Side-chain changes in a minibinder against acireductone dioxygenase

The starting design is a helical minibinder of 69 residues that rests mainly its second helix, and the loop before it, against acireductone dioxygenase. All structures and binding outcomes here are computed, and none has been measured.

Target: MKSYFYDNESDVISLDYLKEHNVLYFPMDREKENYKEPLETLCKERGYKNRDEVKLSKETPGLEDKLKIFFEEHLHDDEEIRFILDGCGFFDIRDKNDKWVKIKEKKGDLIIVPANMYHRFALDESRNIHAMRLFTDAPKWVPINRY

Starting design: NMLSARELFRRRMNEVLRRYEGLPMFLDDFFIEYMIFRADHPGMTRREKREVYELAEEMAAEWERRQNQ

Predicted complex (target, then binder):
Amino acid sequence: MKSYFYDNESDVISLDYLKEHNVLYFPMDREKENYKEPLETLCKERGYKNRDEVKLSKETPGLEDKLKIFFEEHLHDDEEIRFILDGCGFFDIRDKNDKWVKIKEKKGDLIIVPANMYHRFALDESRNIHAMRLFTDAPKWVPINRY
Amino acid sequence: NMLSARELFRRRMNEVLRRYEGLPMFLDDFFIEYMIFRADHPGMTRREKREVYELAEEMAAEWERRQNQ
């Protein structure tokens, strides 16, 4: 996982800075199926009782329309947890100064975004990601767009 | 001679389901398609938006039941 301010990729952001914004990072062992034990431990500790998956590729029907929806700046009233099972993507968040922080996620990265934080999602040119999402309750899929 | 927003969504969602044949699909795809439909139809009233969302819920629930049997 690599994080930086959107306007300057060399302006790398530390995990401590993310943690100050309640954005948490958990590296999972992706080389083997060993990630299941740390994942179940995390879910038990934080109360994540439900999960679903998102898979996007160049074969996904209406992919570009889906990507436009995901890139609209929005928030949720619950925390959002994303665990990358395969591929990669960008998860942009607003920091305390309302500046974009770009988080490049790859296989094995688990990121928790707190409730009520504005964010958006994008893919690179590969157009390939498989992610798991975790929830404390039944998923609520209605985002609140900022604009 | 125009179909209701609800019927337009049903037809569109059925076409999406056919295009997913053999591809991985998840429950959230119904609500993502709702959001795309909403963006494509900015003139919908609050009532129409609610009716289309309720249909997305109905179709998602039916799809989920089929996966569990």
């Amino acid at each position: 996982m690599k994080s930086y301010f959107y306007d300057n990729e060399s302006d790398v952001i530390s995990l401590d800075y993310l943690k100050e914004h309640n954005v948490l990072y958990f590296p999972m062992d992706r080389e083997k199926e060993n990630y299941k034990e740390p994942l179940e431990t995390l879910c038990k500790e934080r109360g994540y009782k439900n999960r679903d998956e998102v898979k996007l590729s160049k074969e996904t029907p209406g992919l570009e329309d889906k990507l436009k929806i995901f890139f609209e700046e929005h928030l949720h009233d619950d925390e959002e947890i994303r665990f990358i099972l395969d591929g990669c993507g960008f998860f942009d968040i607003r920091d305390k100064n309302d500046k974009w922080v770009k988080i490049k996620e790859k296989k094995g990265d688990l990121i928790i975004v707190p409730a009520n934080m504005y964010h958006r999602f994008a893919l690179d040119e590969s157009r390939n990601i498989h992610a798991m999402r975790l929830f404390t309750d039944a998923p609520k899929w209605v985002p609140i767009n900022r604009y | 001679n125009m179909l209701s927003a609800r019927e337009l969504f049903r037809r569109r969602m059925n076409e999406v389901l056919r295009r997913y044949e053999g591809l991985p699909m998840f429950l959230d795809d119904f609500f993502i398609e709702y959001m795309i439909f909403r963006a494509d139809h900015p003139g919908m009233t609050r009532r129409e938006k609610r009716e289309v969302y309720e249909l997305a819920e109905e179709m998602a629930a039916e799809w989920e039941r089929r996966q569990n049997q």

The binder's first helix leans on target Pro61, and the loop crosses the target strand from Glu53 to Lys55. The second helix covers target Lys66, Ile69, Phe70 and Trp141, while the third touches target Val142. Each variant changes the parent, meaning the best binder so far, and is compared with it.

1. Q: Methionine 25 to valine alters a loop residue with no lasting target contact. Is it deleterious to predicted binding? A: Yes. The binder can no longer be placed reliably. The contacts do not explain why, though a branched side chain might reshape the loop.

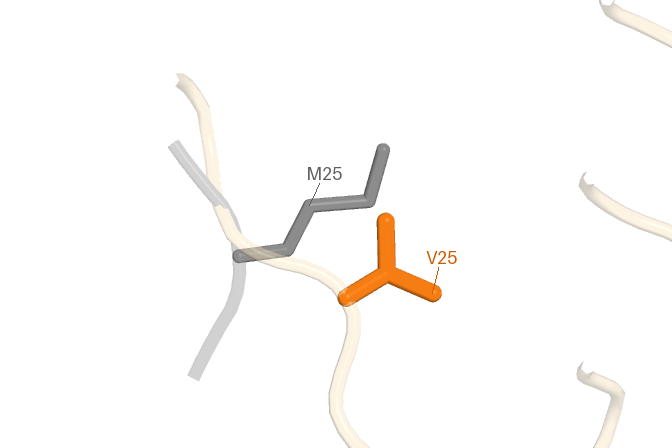
Methionine 25 to valine, with the old side chain gray and the new orange; target residues, blue elsewhere, are too distant to appear. Throughout, dashed lines are the polar contacts of just the one model drawn; the discussion ignores those that don't recur across predictions.

2. Q: This variant takes tyrosine 20 to phenylalanine and leucine 23 to methionine, both on target Pro61, phenylalanine 26 to aspartate on the target strand, and isoleucine 36 to glycine on the target helix. True or false: modelled binding weakens. A: True. No dependable arrangement emerges. Lost hydrophobic packing is plausible, but no single change can be blamed.

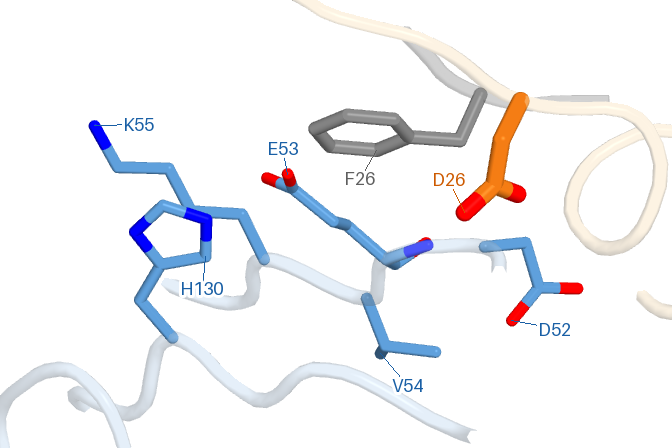
Phenylalanine 26 to aspartate, overlaid on the parent's pose beside target Glu53, Val54 and Lys55.

3. Q: Phenylalanine 26 to arginine replaces the ring lying against target Glu53, Val54 and Lys55. Is the effect on predicted affinity positive, negative or null? A: Negative. Placement becomes uncertain, perhaps because a flexible, positive side chain is a poor substitute for a ring beside target Lys55.

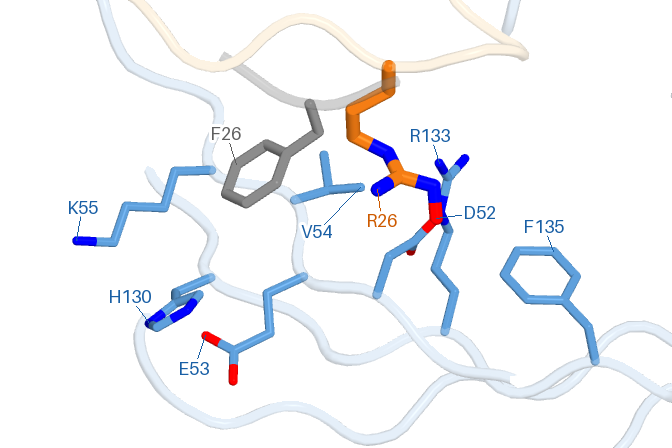
Phenylalanine 26 to arginine near target Glu53, Val54, Lys55 and Arg133.

4. Q: Aspartate 28 to serine removes an acid that pairs with target Arg133, touches target Trp141 and sits near target Asp52. Is this deleterious? A: No; it is predicted to be advantageous, and the variant becomes the parent. Binder Ser28 keeps the tryptophan contact and hydrogen-bonds to the backbone of target Glu53. That bond and relief from repulsion between acids probably outweigh the lost salt bridge.

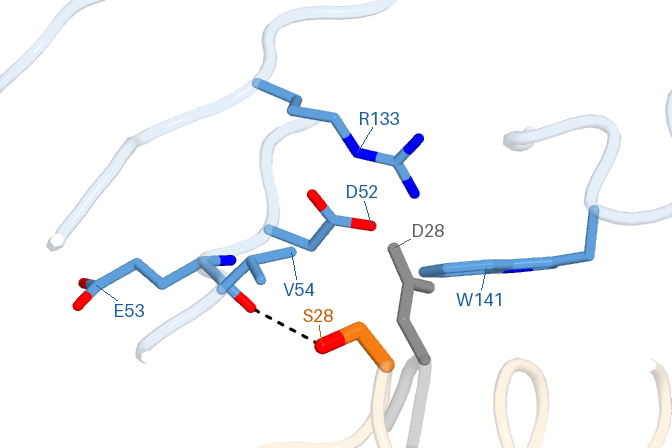
Aspartate 28 to serine among target Asp52, Glu53, Arg133 and Trp141.

5. Q: True or false: aspartate 29 to leucine, at a salt bridge with target Lys66, makes a weaker binder. A: True, in the prediction. Leucine only grazes that lysine, and binder Tyr20 loses its hydrogen bond to it. New contacts from binder Phe26 to target Val54 and binder Ser28 to target Asp52 apparently cannot compensate.

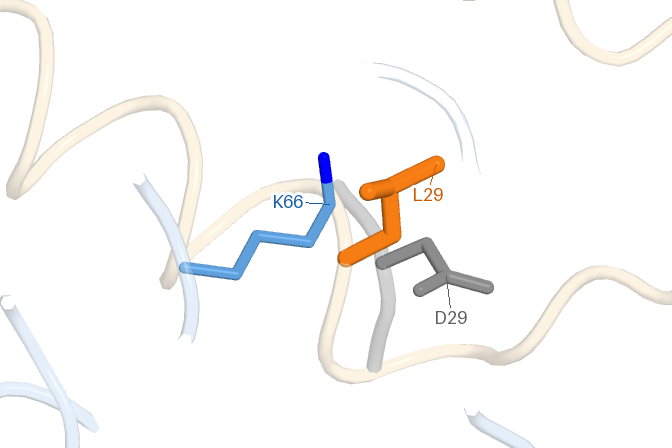
Aspartate 29 to leucine beside target Lys66.

6. Q: Glutamate 33 to valine replaces the other acid paired with target Lys66. Is the computed effect on affinity positive, negative or null? A: Strongly negative. The binder finds no settled position. Valine probably cancels the charge pairing while being too short to offer packing in return.

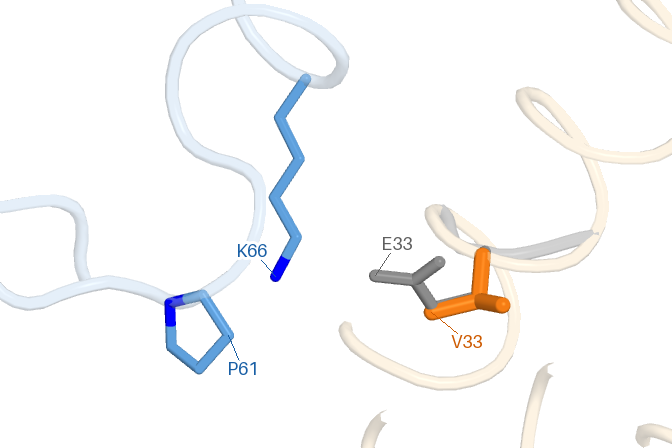
Glutamate 33 to valine, overlaid on the parent's pose near target Pro61 and Lys66.

7. Q: Leucine 23 to glutamine alters a contact with target Glu59 and Pro61, isoleucine 32 to leucine one with target Lys66 and Phe70, and tyrosine 34 to leucine one with target Val142. Tryptophan 63 to tyrosine involves no steady contact. Is the set deleterious? A: Yes, predicted binding falls. Binder Leu32 adds target Ile69 and binder Ser28 meets target Val54, but binder Gln23 and Leu34 merely brush the surface, and binder Pro24 leaves target Lys55. Looser peripheral packing may be responsible.

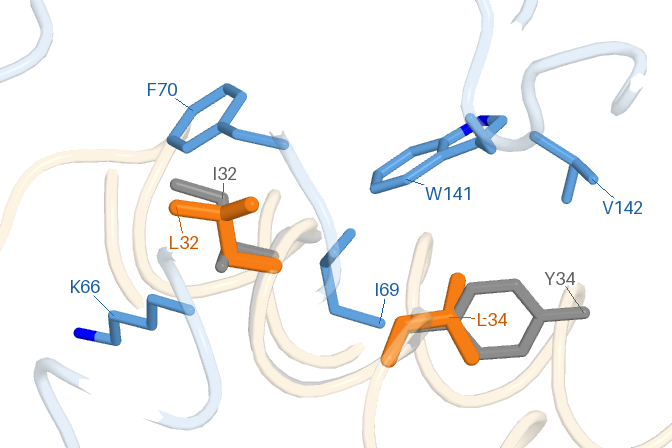
Isoleucine 32 to leucine and tyrosine 34 to leucine, with target Lys66, Ile69, Phe70, Trp141 and Val142.

8. Q: This variant combines serine 28 to tyrosine at target Glu53, isoleucine 32 to serine at target Phe70, glutamate 33 to valine at target Lys66, and tyrosine 34 to phenylalanine at target Val142. True or false: predicted binding weakens. A: True, and greatly, leaving no reliable complex. The valine is harmful alone; crowding at binder position 28 and lost packing at 32 may contribute.

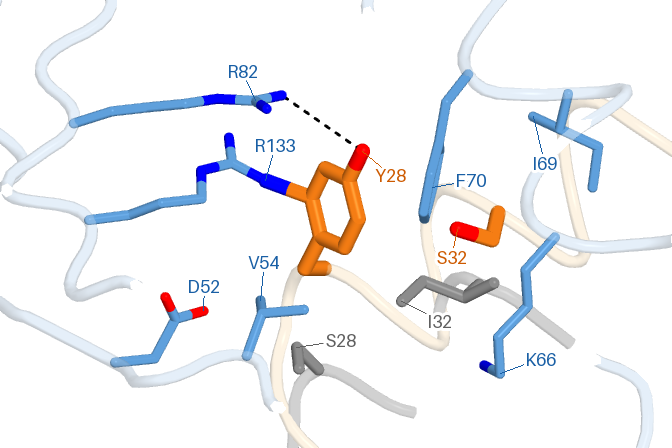
Serine 28 to tyrosine and isoleucine 32 to serine, near target Asp52, Lys66, Phe70 and Arg133.

9. Q: Arginine 19 to phenylalanine and tyrosine 20 to phenylalanine alter contacts with target Pro61. They accompany aspartate 29 to glutamate at target Lys66 and phenylalanine 31 to valine at target Trp141. Is the effect positive, negative or null? A: Very negative for modelled affinity. The fit is unresolved, but losing the hydroxyl that bonds to target Lys66 and the ring against target Trp141 could both matter.

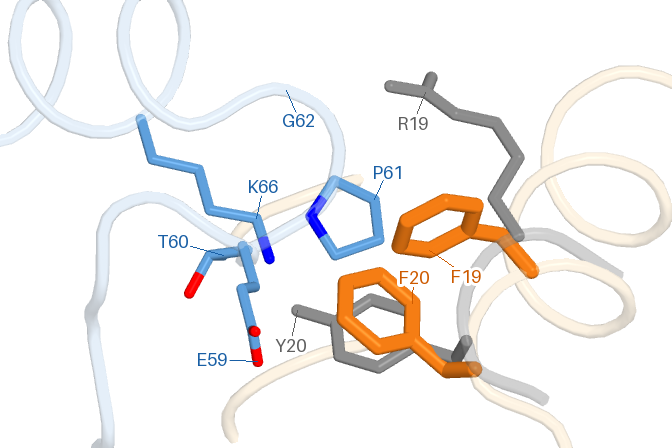
Tyrosine 20 to phenylalanine and arginine 19 to phenylalanine, overlaid on the parent's pose near target Pro61 and Lys66.

10. Q: Consider proline 24 to lysine at target Lys55, aspartate 29 to leucine at target Lys66, methionine 35 to lysine at target Ile69 and Pro143, and arginine 38 to lysine, where the arginine skims target Val142. Are they deleterious together? A: Yes, severely so in the prediction, with no trustworthy placement. Besides the unfavorable leucine, positive charges beside a target lysine and on a hydrophobic patch may hurt.

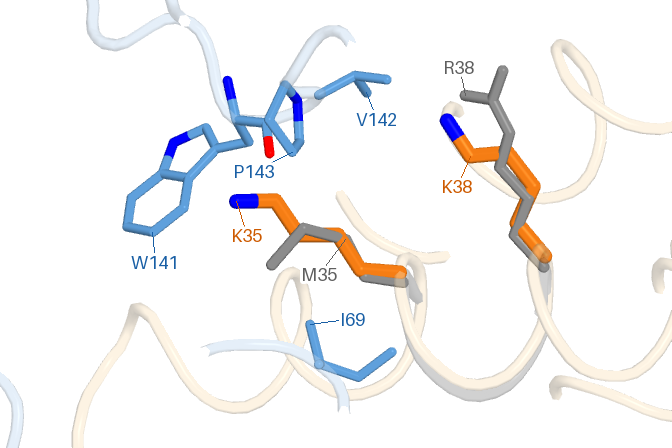
Methionine 35 to lysine and arginine 38 to lysine, overlaid on the parent's pose near target Ile69, Val142 and Pro143.

11. Q: Phenylalanine 26 to arginine recurs in the Ser28 parent, where the ring touches target Glu53 and Lys55. True or false: the binder weakens. A: True; it is predicted to be far weaker. Its position is again uncertain, suggesting that arginine suits this site in neither background.

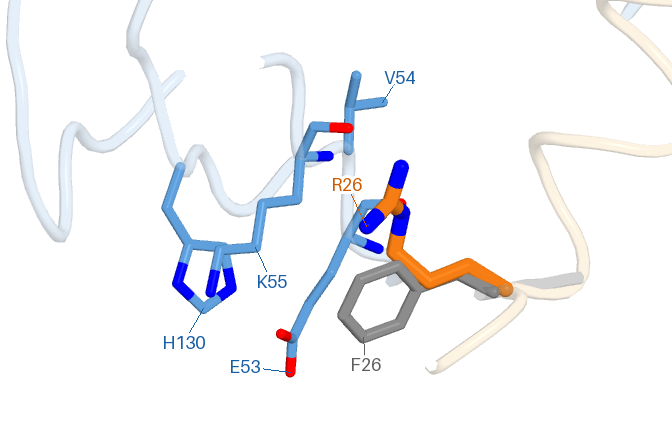
Phenylalanine 26 to arginine, overlaid on the parent's pose beside target Glu53, Val54, Lys55 and His130.

12. Q: Tyrosine 20 to alanine and leucine 23 to phenylalanine replace residues on target Pro61, while tyrosine 34 to isoleucine and arginine 38 to methionine replace neighbors of target Val142. Is the expected effect on affinity positive, negative or null? A: Sharply negative. No clear binding mode appears. Removing both tyrosines may strip away useful contacts, although neither change is tested alone.

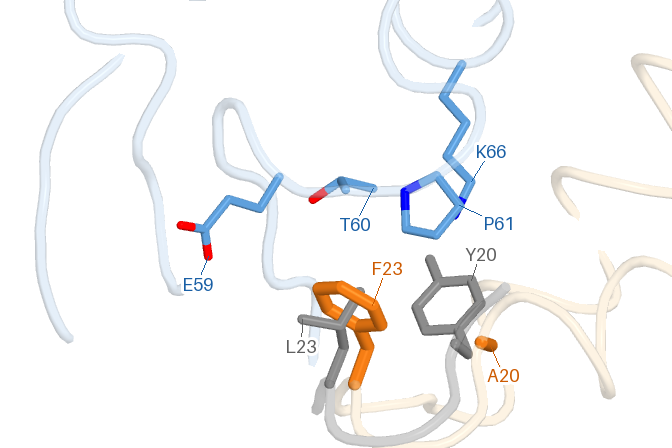
Leucine 23 to phenylalanine and tyrosine 20 to alanine, with target Glu59, Thr60, Pro61 and Lys66.

13. Q: Is proline 24 to aspartate, where the loop rests on target Lys55, deleterious? A: No; it is highly advantageous to predicted binding and is carried forward. Aspartate keeps the packing and adds a salt bridge to that lysine, the likely source of the gain.

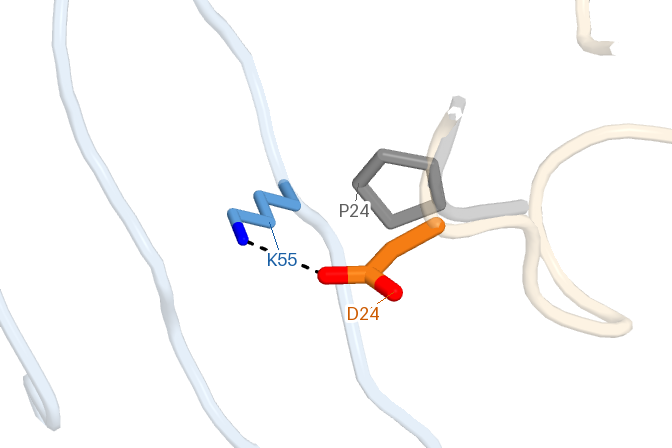
Proline 24 to aspartate beside target Lys55.

14. Q: Arginine 19 to tryptophan and tyrosine 20 to glutamine alter contacts with target Pro61; glutamate 33 to tyrosine and isoleucine 36 to tyrosine alter contacts with target Lys66. True or false: computed binding weakens. A: True, by a wide margin. The complex is poorly defined, possibly because several partners of target Lys66 change at once.

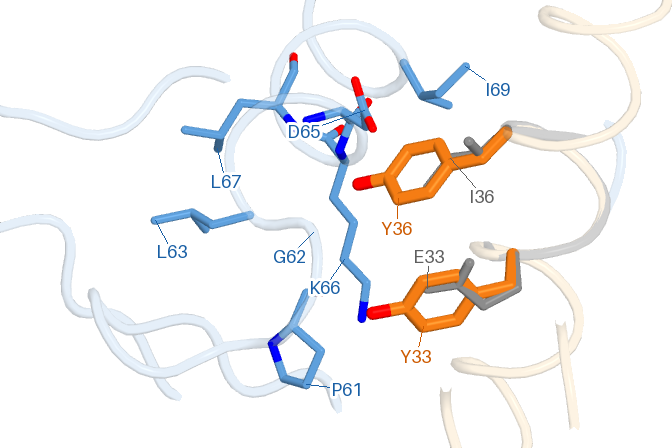
Isoleucine 36 to tyrosine and glutamate 33 to tyrosine, overlaid on the parent's pose near target Pro61, Asp65, Lys66 and Ile69.

15. Q: Phenylalanine 26 to proline takes the aromatic ring off target Glu53 and Lys55. Is the effect on predicted affinity positive, negative or null? A: Negative. Proline touches target Val54, but binder Asp24 loses target Lys55 and binder Leu23 loses target Glu59. The loop probably shifts, at a cost that new contacts with target Arg133 and Val142 do not repay.

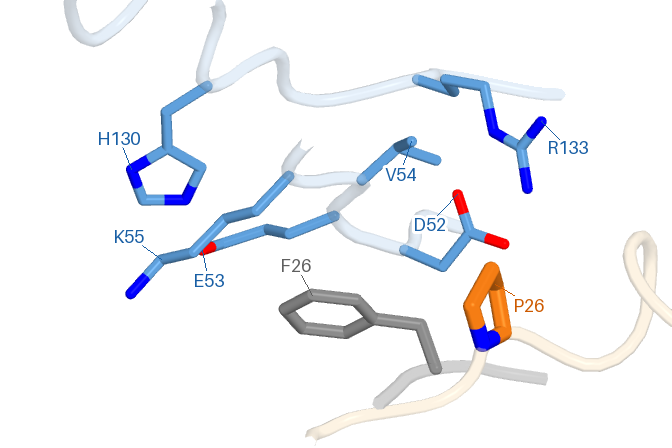
Phenylalanine 26 to proline near target Glu53, Val54, Lys55 and Arg133.

16. Q: This variant takes arginine 19 to glutamate on target Pro61, aspartate 24 to proline at the salt bridge with target Lys55, glutamate 33 to tryptophan at the one with target Lys66, and aspartate 40 to lysine, where there is no steady contact. Is it deleterious? A: No; modelled binding improves, and all four changes enter the parent. Binder Trp33 lies against target Pro61, Gly62 and Lys66, and binder Lys40 forms a salt bridge with target Asp65. Binder Glu19 and Pro24 maintain their positions' packing. The new contacts plausibly outweigh the lost bridges, though no change can be credited separately.

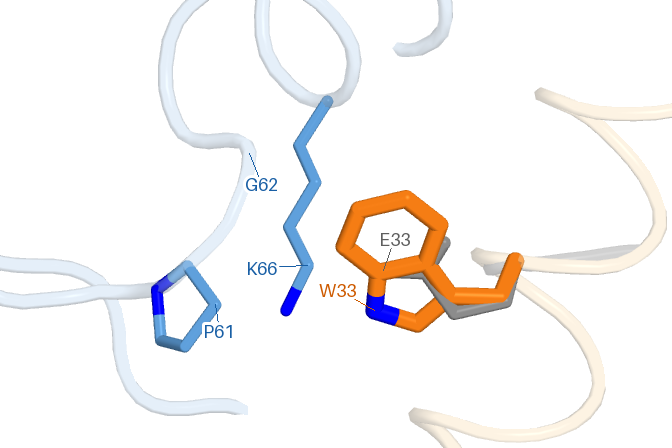
Glutamate 33 to tryptophan with target Pro61, Gly62 and Lys66.

17. Q: True or false: glutamate 19 to methionine, against target Pro61, makes a weaker binder. A: False; predicted binding barely shifts, and the parent stays. Methionine touches the same proline, suggesting that this contact depends little on charge.

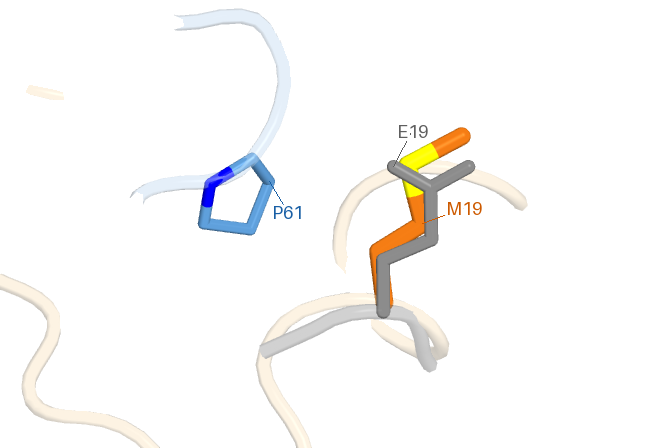
Glutamate 19 to methionine beside target Pro61.

The best design is variant 16, predicted to bind far better than the start and with a confidently modelled interface. It differs from the start by Glu19, Ser28, Trp33 and Lys40.

Final design: NMLSARELFRRRMNEVLREYEGLPMFLSDFFIWYMIFRAKHPGMTRREKREVYELAEEMAAEWERRQNQ

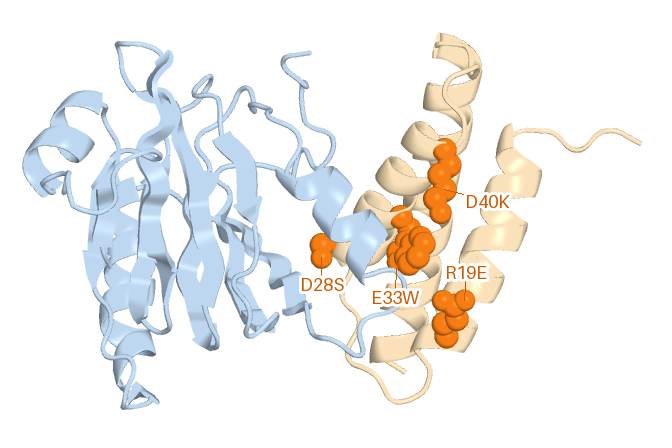
The final complex, with the target pale blue, the binder pale orange and side chains that differ from the start as orange spheres.

The predictions favor a binder that surrounds target Lys66 with an acid at position 29, a tyrosine hydroxyl at 20 and hydrophobic side chains at 32 and 36. Binder position 33 can supply glutamate for charge pairing or tryptophan for broad packing, the latter seen only in a combination that also sets binder Lys40 against target Asp65. Along the target strand, they favor binder Phe26 and a small, neutral hydrogen-bonding residue at 28. Aspartate at binder position 24 is strongly favored as a single change, though untested alongside Trp33 and Lys40. Binder Leu23 covers target Pro61, and binder Phe31, Tyr34, Met35 and Tyr53 cover the target loop from Trp141 to Pro143, but their separate contributions are unknown. Binder position 19 accepts glutamate or methionine about equally. The predictions argue against valine at binder position 25 or 33, arginine or proline at 26, an acid at 28 and leucine at 29.